The target is a DUF3795 domain-containing protein from Bacillota.

Target sequence: MTVMKEILSKCGFRCDLCPAYSENITCDEDKKAVSEGWKRLFGFEIPPEEIECVGCHNKGNHPDNGCPVRPCAVERNIENCGFCDNFECDALKTRTGFLDDYLKKRSVDISTADYERYIVPYESRERMKSIKSKNELDNNLK

Starting nanobody, numbered sequentially along the chain: QVQLVESGGGLVQPGRSLRLSCAASGYNFSNFRKAWYRQAPGKQRELVASIRSDGFIVYADSVKGRFTISRDNGKNTVYLQMNSLKPEDTAVYYCNVGYGEYWGQGTQVTVSS

Backbone model:
Amino acid sequence: MTVMKEILSKCGFRCDLCPAYSENITCDEDKKAVSEGWKRLFGFEIPPEEIECVGCHNKGNHPDNGCPVRPCAVERNIENCGFCDNFECDALKTRTGFLDDYLKKRSVDISTADYERYIVPYESRERMKSIKSKNELDNNLK
Amino acid sequence: QVQLVESGGGLVQPGRSLRLSCAASGYNFSNFRKAWYRQAPGKQRELVASIRSDGFIVYADSVKGRFTISRDNGKNTVYLQMNSLKPEDTAVYYCNVGYGEYWGQGTQVTVSS
Repeated sequence: MTVMKEILSKCGFRCDLCPAYSENITCDEDKKAVSEGWKRLFGFEIPPEEIECVGCHNKGNHPDNGCPVRPCAVERNIENCGFCDNFECDALKTRTGFLDDYLKKRSVDISTADYERYIVPYESRERMKSIKSKNELDNNLK
Repeated sequence: QVQLVESGGGLVQPGRSLRLSCAASGYNFSNFRKAWYRQAPGKQRELVASIRSDGFIVYADSVKGRFTISRDNGKNTVYLQMNSLKPEDTAVYYCNVGYGEYWGQGTQVTVSS
């Protein structure tokens, strides 16, 4: 089990915890498991060969090819949406909507294994609220 | 600086209760996810319970119905009420604030006759 430093996407996903992140893929069965898990929980139709993600800070494959957040954050030259004055804009809300939809559809009875593997990496709105607060505190201390 | 201080651990007999507290200082964590993890000797650290700022709660199957996570944002504190303790609950319990950003030092819970 490899311990990896925290890696945040532009929208606040934890790439280091994401099962699709290239550093977390060791074989084709890993890709298949992610493809099946994303379909089971979120209804995504992404085949195994398109799963492997290089992260928002690198050029290469990103399974969400229509993401509006990454290009916006790159243009603004910000590390992530927690540094943006327009925090919780429609683009960010749209990007994270699949998780909100899942949590509304399901009872609160999710296994901790599924929670940690398929929910925690993508809880970006909850995470971004805390990052925004920390960034504002750091700026006020300057 | 940010500090998380766990308390409430100890040695108890099976069937008894303990209440863990994790008091945070140095920052207001009302908007942060809070969680309890535990690690028994020779085992991996596992999620016991978590609570999001919006109130969404997850429990490990092994503790459902016996453990209750709660928080008091006014006191910057998260709690774990542990009822009907079993020997298999023996572990070091860790408070986590955020998604791995802040960890307490751990408090030992030992359930033994």

Every structure and binding outcome described here is a computational prediction, not a measurement.

## Mutant 1: F32T

F32T, in the nanobody's CDR1, is predicted to bind about as well as the starting design. The phenylalanine rests against the target's S130, whereas the smaller threonine only grazes S130 and E126. The ring seems dispensable, though a new salt bridge from binder R52 to target D100 may mask its loss. The starting design remains the incumbent, our best so far.

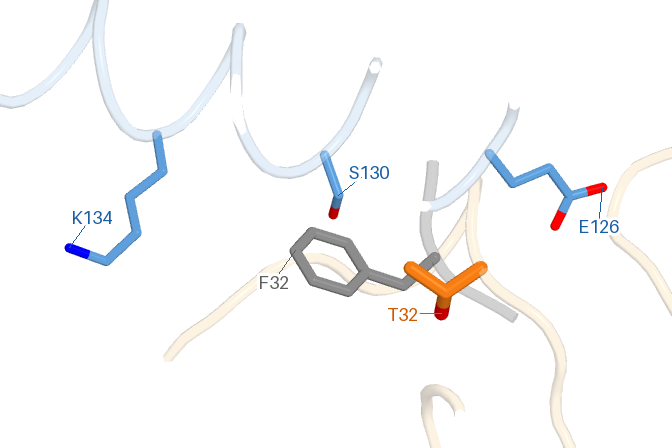
F32T beside target E126, S130 and K134, with the old side chain in gray, the new one in orange and target residues in blue. Here and below, any dashes link polar atoms that lie close in one sampled model; some don't hold up in repeat predictions, and the text doesn't count them.

## Mutant 2: S53R + Y99F

S53R + Y99F comes out far behind in the prediction and is discarded. In CDR2, S53 hydrogen-bonds to the target's E126. In CDR3, Y99 lies against target V120, E123, E126 and R127 and hydrogen-bonds to E123. The mutant has no reliable modelled placement. Arginine may be too bulky, or the tyrosine hydroxyl may be missed, but the two effects cannot be separated.

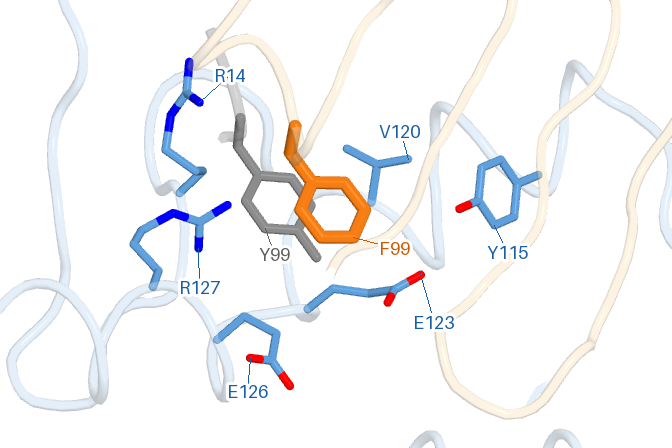
Y99F with target R14, Y115, V120, E123, E126 and R127.

## Mutant 3: G100E

G100E is a poorer predicted binder, so the incumbent stays. This CDR3 glycine has no stable contact with the target, and with glutamate the complex cannot be modelled confidently. An extra negative charge may be unwelcome on a surface that presents several glutamates of its own.

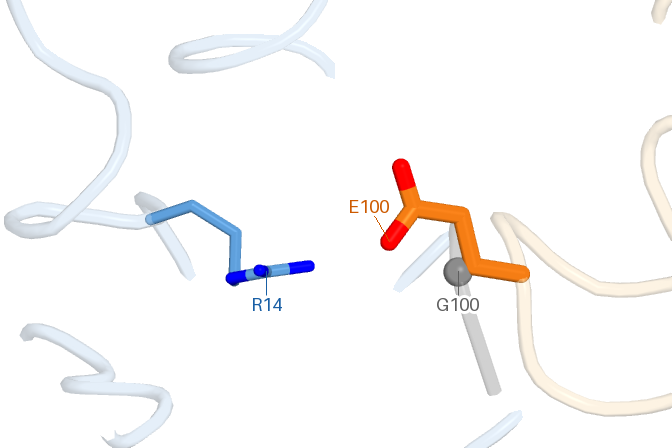
G100E near target R14.

## Mutant 4: R33Y

With R33Y, the nanobody is predicted to bind worse, and the mutation is dropped. The CDR1 arginine hydrogen-bonds to the target's Y115. Tyrosine can form hydrogen bonds too, but its long, rigid side chain may not fit here. The mutant's position on the target is too uncertain to check.

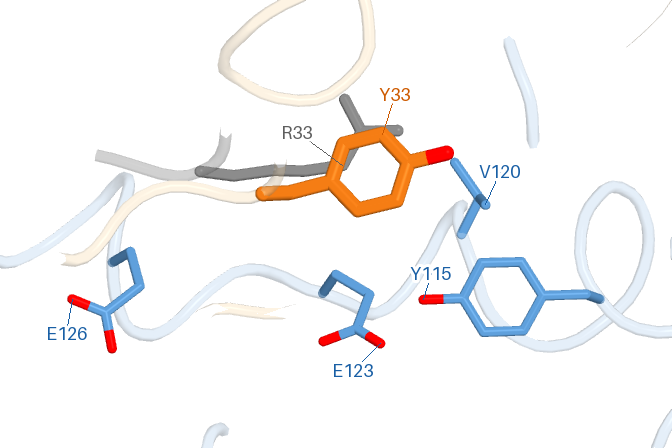
R33Y among target Y115, V120, E123 and E126.

## Mutant 5: S53H + D54Y

S53H + D54Y is a much poorer predicted binder and is not kept. Two small CDR2 side chains become rings: S53, which hydrogen-bonds to the target's E126, and D54, which just brushes it. No dependable binding arrangement emerges. Crowding around E126 is plausible, although neither mutation is tested alone.

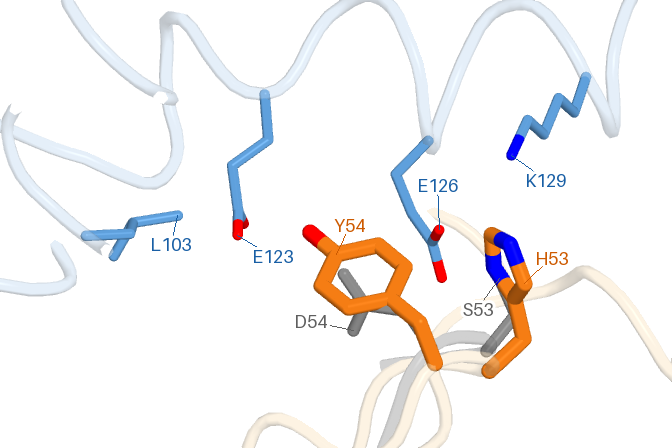
S53H + D54Y laid onto the incumbent's pose, with target L103, E123, E126 and K129.

## Mutant 6: F29L + E101D

F29L + E101D comes out ahead in the prediction and becomes the incumbent. Position 29, in CDR1, has no lasting target contact before or after. In CDR3, E101 sits close to the target's E6, a like charge, while the shorter aspartate avoids it and lightly touches S130. Binder R33 also gains contact with target E126, including a backbone hydrogen bond. Reduced repulsion could contribute, but so could an indirect effect of F29L.

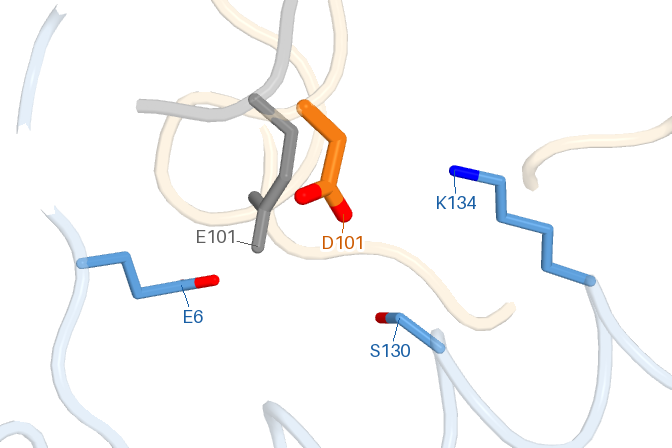
E101D with target E6, S130 and K134.

## Mutant 7: R33H + Y59L

The prediction puts R33H + Y59L behind the incumbent, so the pair is set aside. Histidine preserves the hydrogen bond to the target's Y115 but loses arginine's contacts with E126. Position 59, in CDR2, only skims target I110 and T112 with either side chain. The binder's D61 also ends up near the like-charged target D109. Either mutation could be responsible.

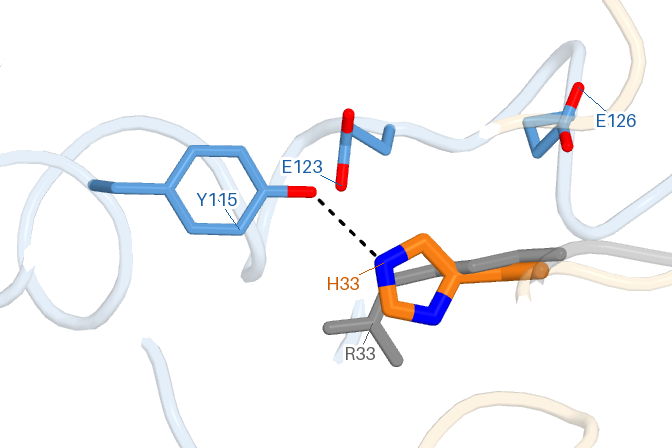
R33H with target Y115, E123 and E126.

## Mutant 8: S50G + D101N

S50G + D101N is predicted to bind worse and goes no further. Glycine removes a faint CDR2 contact with the target's Y115, and the neutral N101 grazes target E6 instead of S130. The whole nanobody shifts. Its R33 and R52 gain salt bridges to target E123 and D100, respectively, but R33 loses its hydrogen bonds to Y115 and E126. New salt bridges evidently need not make a better interface overall.

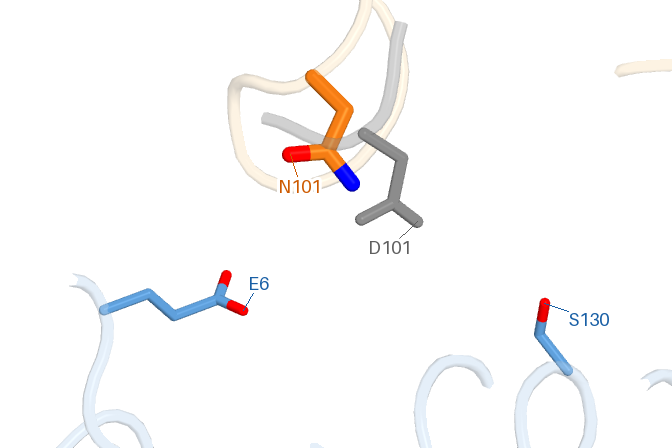
D101N with target E6 and S130.

## Mutant 9: R33H + G100H

R33H + G100H is a far better predicted binder and takes over as the incumbent. H33 gives up the target's E126 but both hydrogen-bonds to Y115 and nestles against it. Where glycine had no steady contact, H100 reaches target L17 and hydrogen-bonds to E116. The pose shifts, bringing binder Y37 against target E116 and giving binder R52 a salt bridge to target D100, while CDR1 loses packing at target S130 and S133.

Histidine offers a flat ring and a hydrogen-bond donor, which could suit the L17 and E116 patch better than the glutamate of mutant 3. Since R33H also appears in mutant 7, its partner mutation seems to matter, but neither histidine is tested alone.

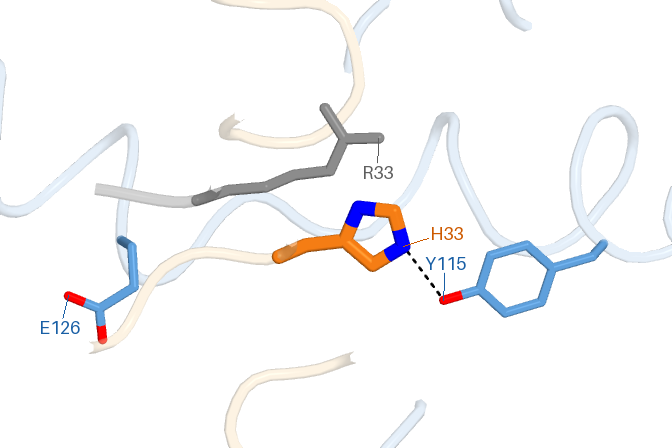
R33H with target Y115 and E126.

## Mutant 10: Y27Q

Y27Q is predicted to bind better and is carried forward. In the incumbent, this CDR1 tyrosine only brushes the target's S130 and S133, and glutamine keeps just a light touch on S130. A flexible polar side chain may suit the rim of the interface, but the contacts do not explain the gain.

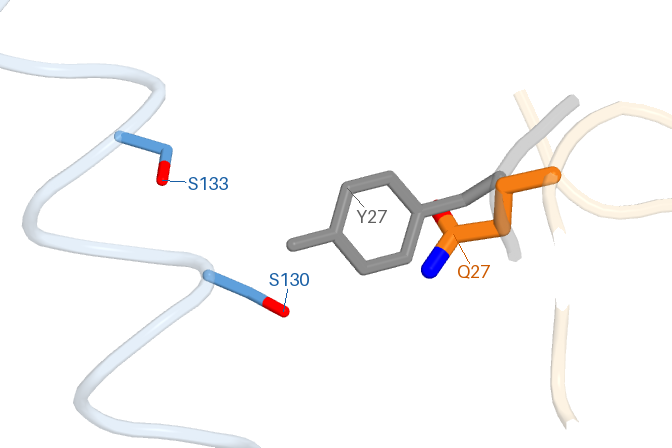
Y27Q beside target S130 and S133.

## Mutant 11: R52N

R52N falls far behind in the prediction, leaving the incumbent in place. The CDR2 arginine forms salt bridges with the target's D100 and E123 and lies along L103, despite the nearby positive charge of target R125. Asparagine, short and neutral, hardly reaches L103 and makes neither bridge. This position appears to need both length and positive charge.

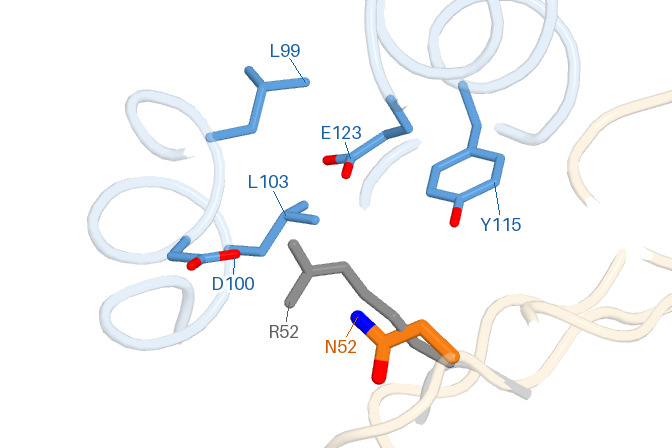
R52N with target L99, D100, L103, Y115 and E123.

## Mutant 12: Y59S + D101R

Y59S + D101R is a poorer predicted binder and is not adopted. Position 59 keeps its marginal contact with the target's T112. In the current incumbent, D101 forms salt bridges with target R14 and R127, although it is also close to E6. Arginine reverses that arrangement, pairing with E6 but facing the like charge of R127, and binder G98 loses its backbone hydrogen bond to R127. The trade looks unfavorable, though Y59S may share the cost.

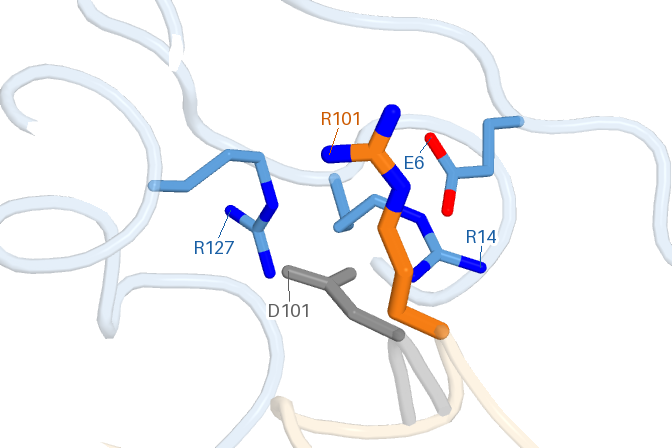
D101R among target E6, R14 and R127.

## Mutant 13: F32N

With F32N, the prediction comes out ahead, giving a new incumbent. Both side chains sit against the target's E126, so the contacts offer no clear explanation. A polar amide may be a better neighbor for glutamate than a hydrophobic ring. Threonine made no real difference in mutant 1, however, so any benefit may depend on shape or on the mutations added since.

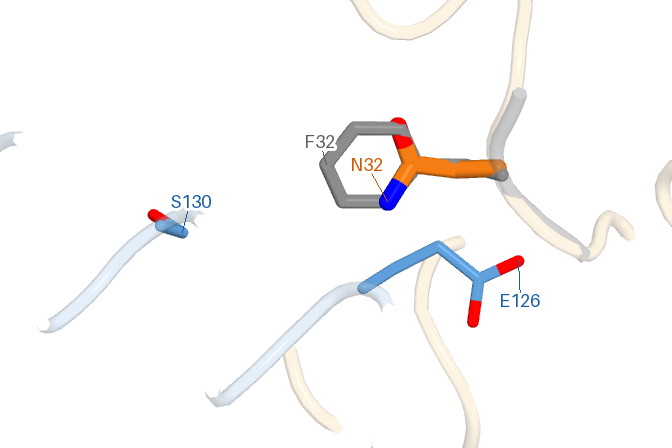
F32N beside target E126 and S130.

## Mutant 14: R52Y + Y102T

R52Y + Y102T is predicted to bind much worse and is discarded. The nanobody adopts a different pose, in which Y52 touches the target's C72 and A91 and hydrogen-bonds to the backbone of P68. Arginine's salt bridges to target D100 and E123 are gone, as is the slight contact between CDR3's Y102 and target S130. Losing the bridges echoes mutant 11, but Y102T could matter too.

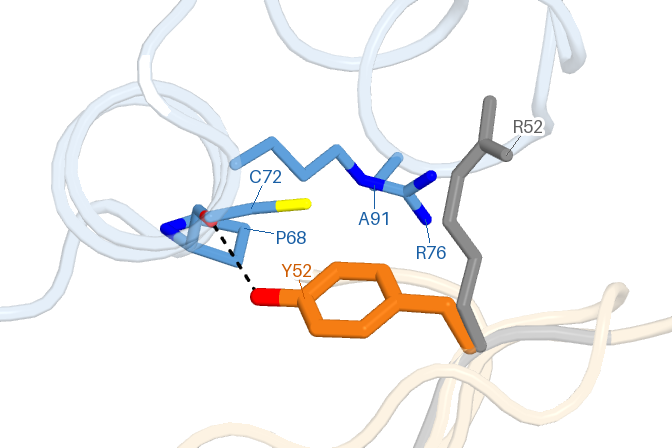
R52Y with target P68, C72, R76 and A91, the old binder laid onto the new pose.

## Mutant 15: D101E

D101E makes a poorer predicted binder, and aspartate stays. Glutamate has the same charge and only one more methylene group, yet it holds no steady target contact. The salt bridges to the target's R14 and R127 disappear, along with the backbone hydrogen bonds from binder G98 and Y99 to R127. Aspartate's shorter reach seems to place the charge where it supports this whole stretch of CDR3.

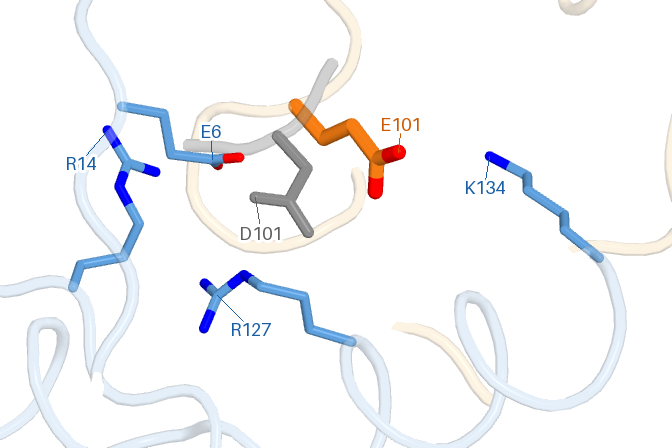
D101E with target E6, R14, R127 and K134.

## Mutant 16: V58I + D101E

V58I + D101E comes out behind in the prediction, so the incumbent is unchanged. In CDR2, isoleucine covers the same target residues as valine: I110, T112 and Y115. E101 finds a salt bridge with target K134 but abandons R14 and R127, and binder G98 again loses its bond to R127. D101E is unfavorable alone and could account for the result, leaving the effect of V58I unclear.

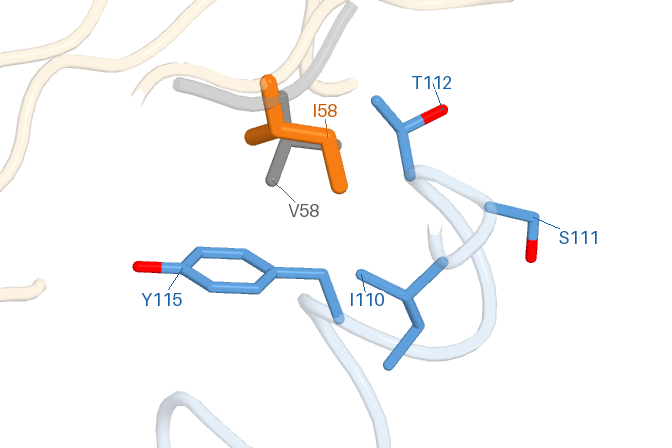
V58I against target I110, S111, T112 and Y115.

## Mutant 17: D101S

D101S is predicted to bind worse and is left out. Serine removes the like-charge encounter with the target's E6, but it only grazes E6 and R14 and cannot form salt bridges. Binder G98 and Y99 lose their backbone bonds to target R127. Pairing with the two arginines is apparently worth more than escaping the glutamate.

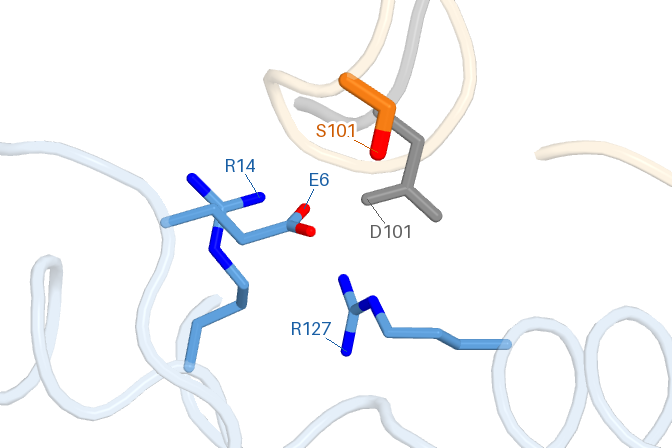
D101S with target E6, R14 and R127.

## Mutant 18: Y102E

Y102E is a far poorer predicted binder and is not kept. The tyrosine makes only glancing contact with the target's S130, and glutamate has no steady partner. The losses appear elsewhere: binder N32 leaves target E126, and binder H33 and Y37 lose their hydrogen bonds to target Y115 and E116. Y102 may support the shape of CDR3, or the added charge may disturb the fit.

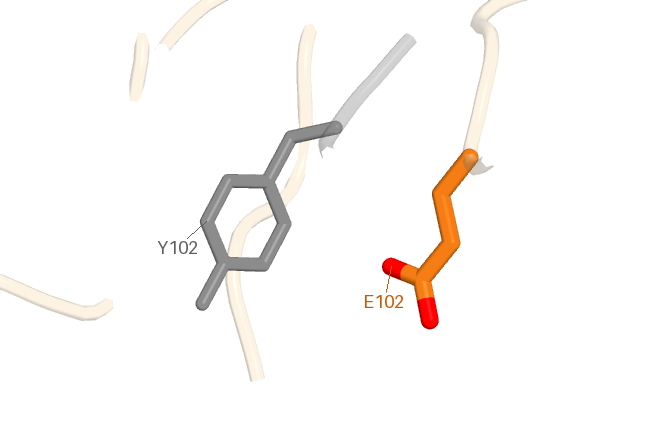
Y102E, with the old binder laid onto the new pose and no target residue close enough to draw.

## The final design

The best design overall is mutant 13, which carries Y27Q + F29L + F32N + R33H + G100H + E101D. It is predicted to bind far better than the starting nanobody, with a confidently modelled interface.

Final sequence: QVQLVESGGGLVQPGRSLRLSCAASGQNLSNNHKAWYRQAPGKQRELVASIRSDGFIVYADSVKGRFTISRDNGKNTVYLQMNSLKPEDTAVYYCNVGYHDYWGQGTQVTVSS

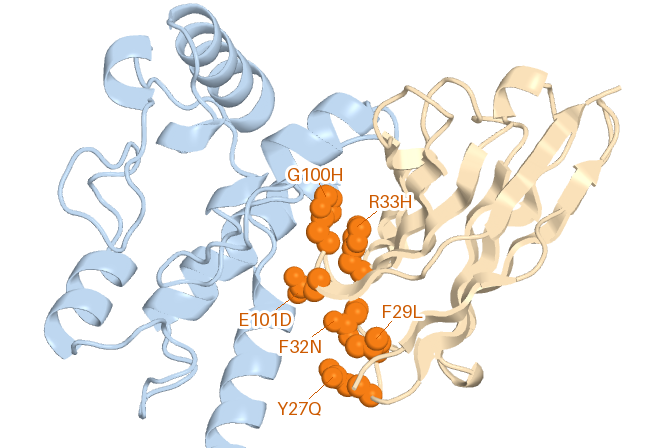
The whole final complex, with the target in pale blue, the binder in pale orange and side chains that differ from the start as orange spheres.

## What this target wants

The predictions favor two charged anchors on the binder. One is a long, positive arginine at 52, spanning the target's D100 and E123. The other is a short, negative aspartate at 101, pairing with target R14 and R127 while the backbone of binder G98 and Y99 also holds R127.

Around the target's Y115 and E116, they favor rings that can hydrogen-bond: the binder's H33 and H100, supported by the framework's Y37. Binder L47, F56 and V58 provide hydrophobic cover across target L103, I110, T112 and Y115. The binder's Y99 lies on target V120 and E123, and its K64 pairs with target D109, though most of these supporting residues are never varied alone. At the CDR1 rim, the polar amides Q27 and N32 are preferred to the original aromatics.

The predictions argue against removing arginine at 52, lengthening or neutralizing the aspartate at 101, placing tyrosine at 33, or putting glutamate at 100 or 102. Bulky residues at 53 also look risky, although they appear only in double mutants. Y102 is worth keeping even though it scarcely meets the target.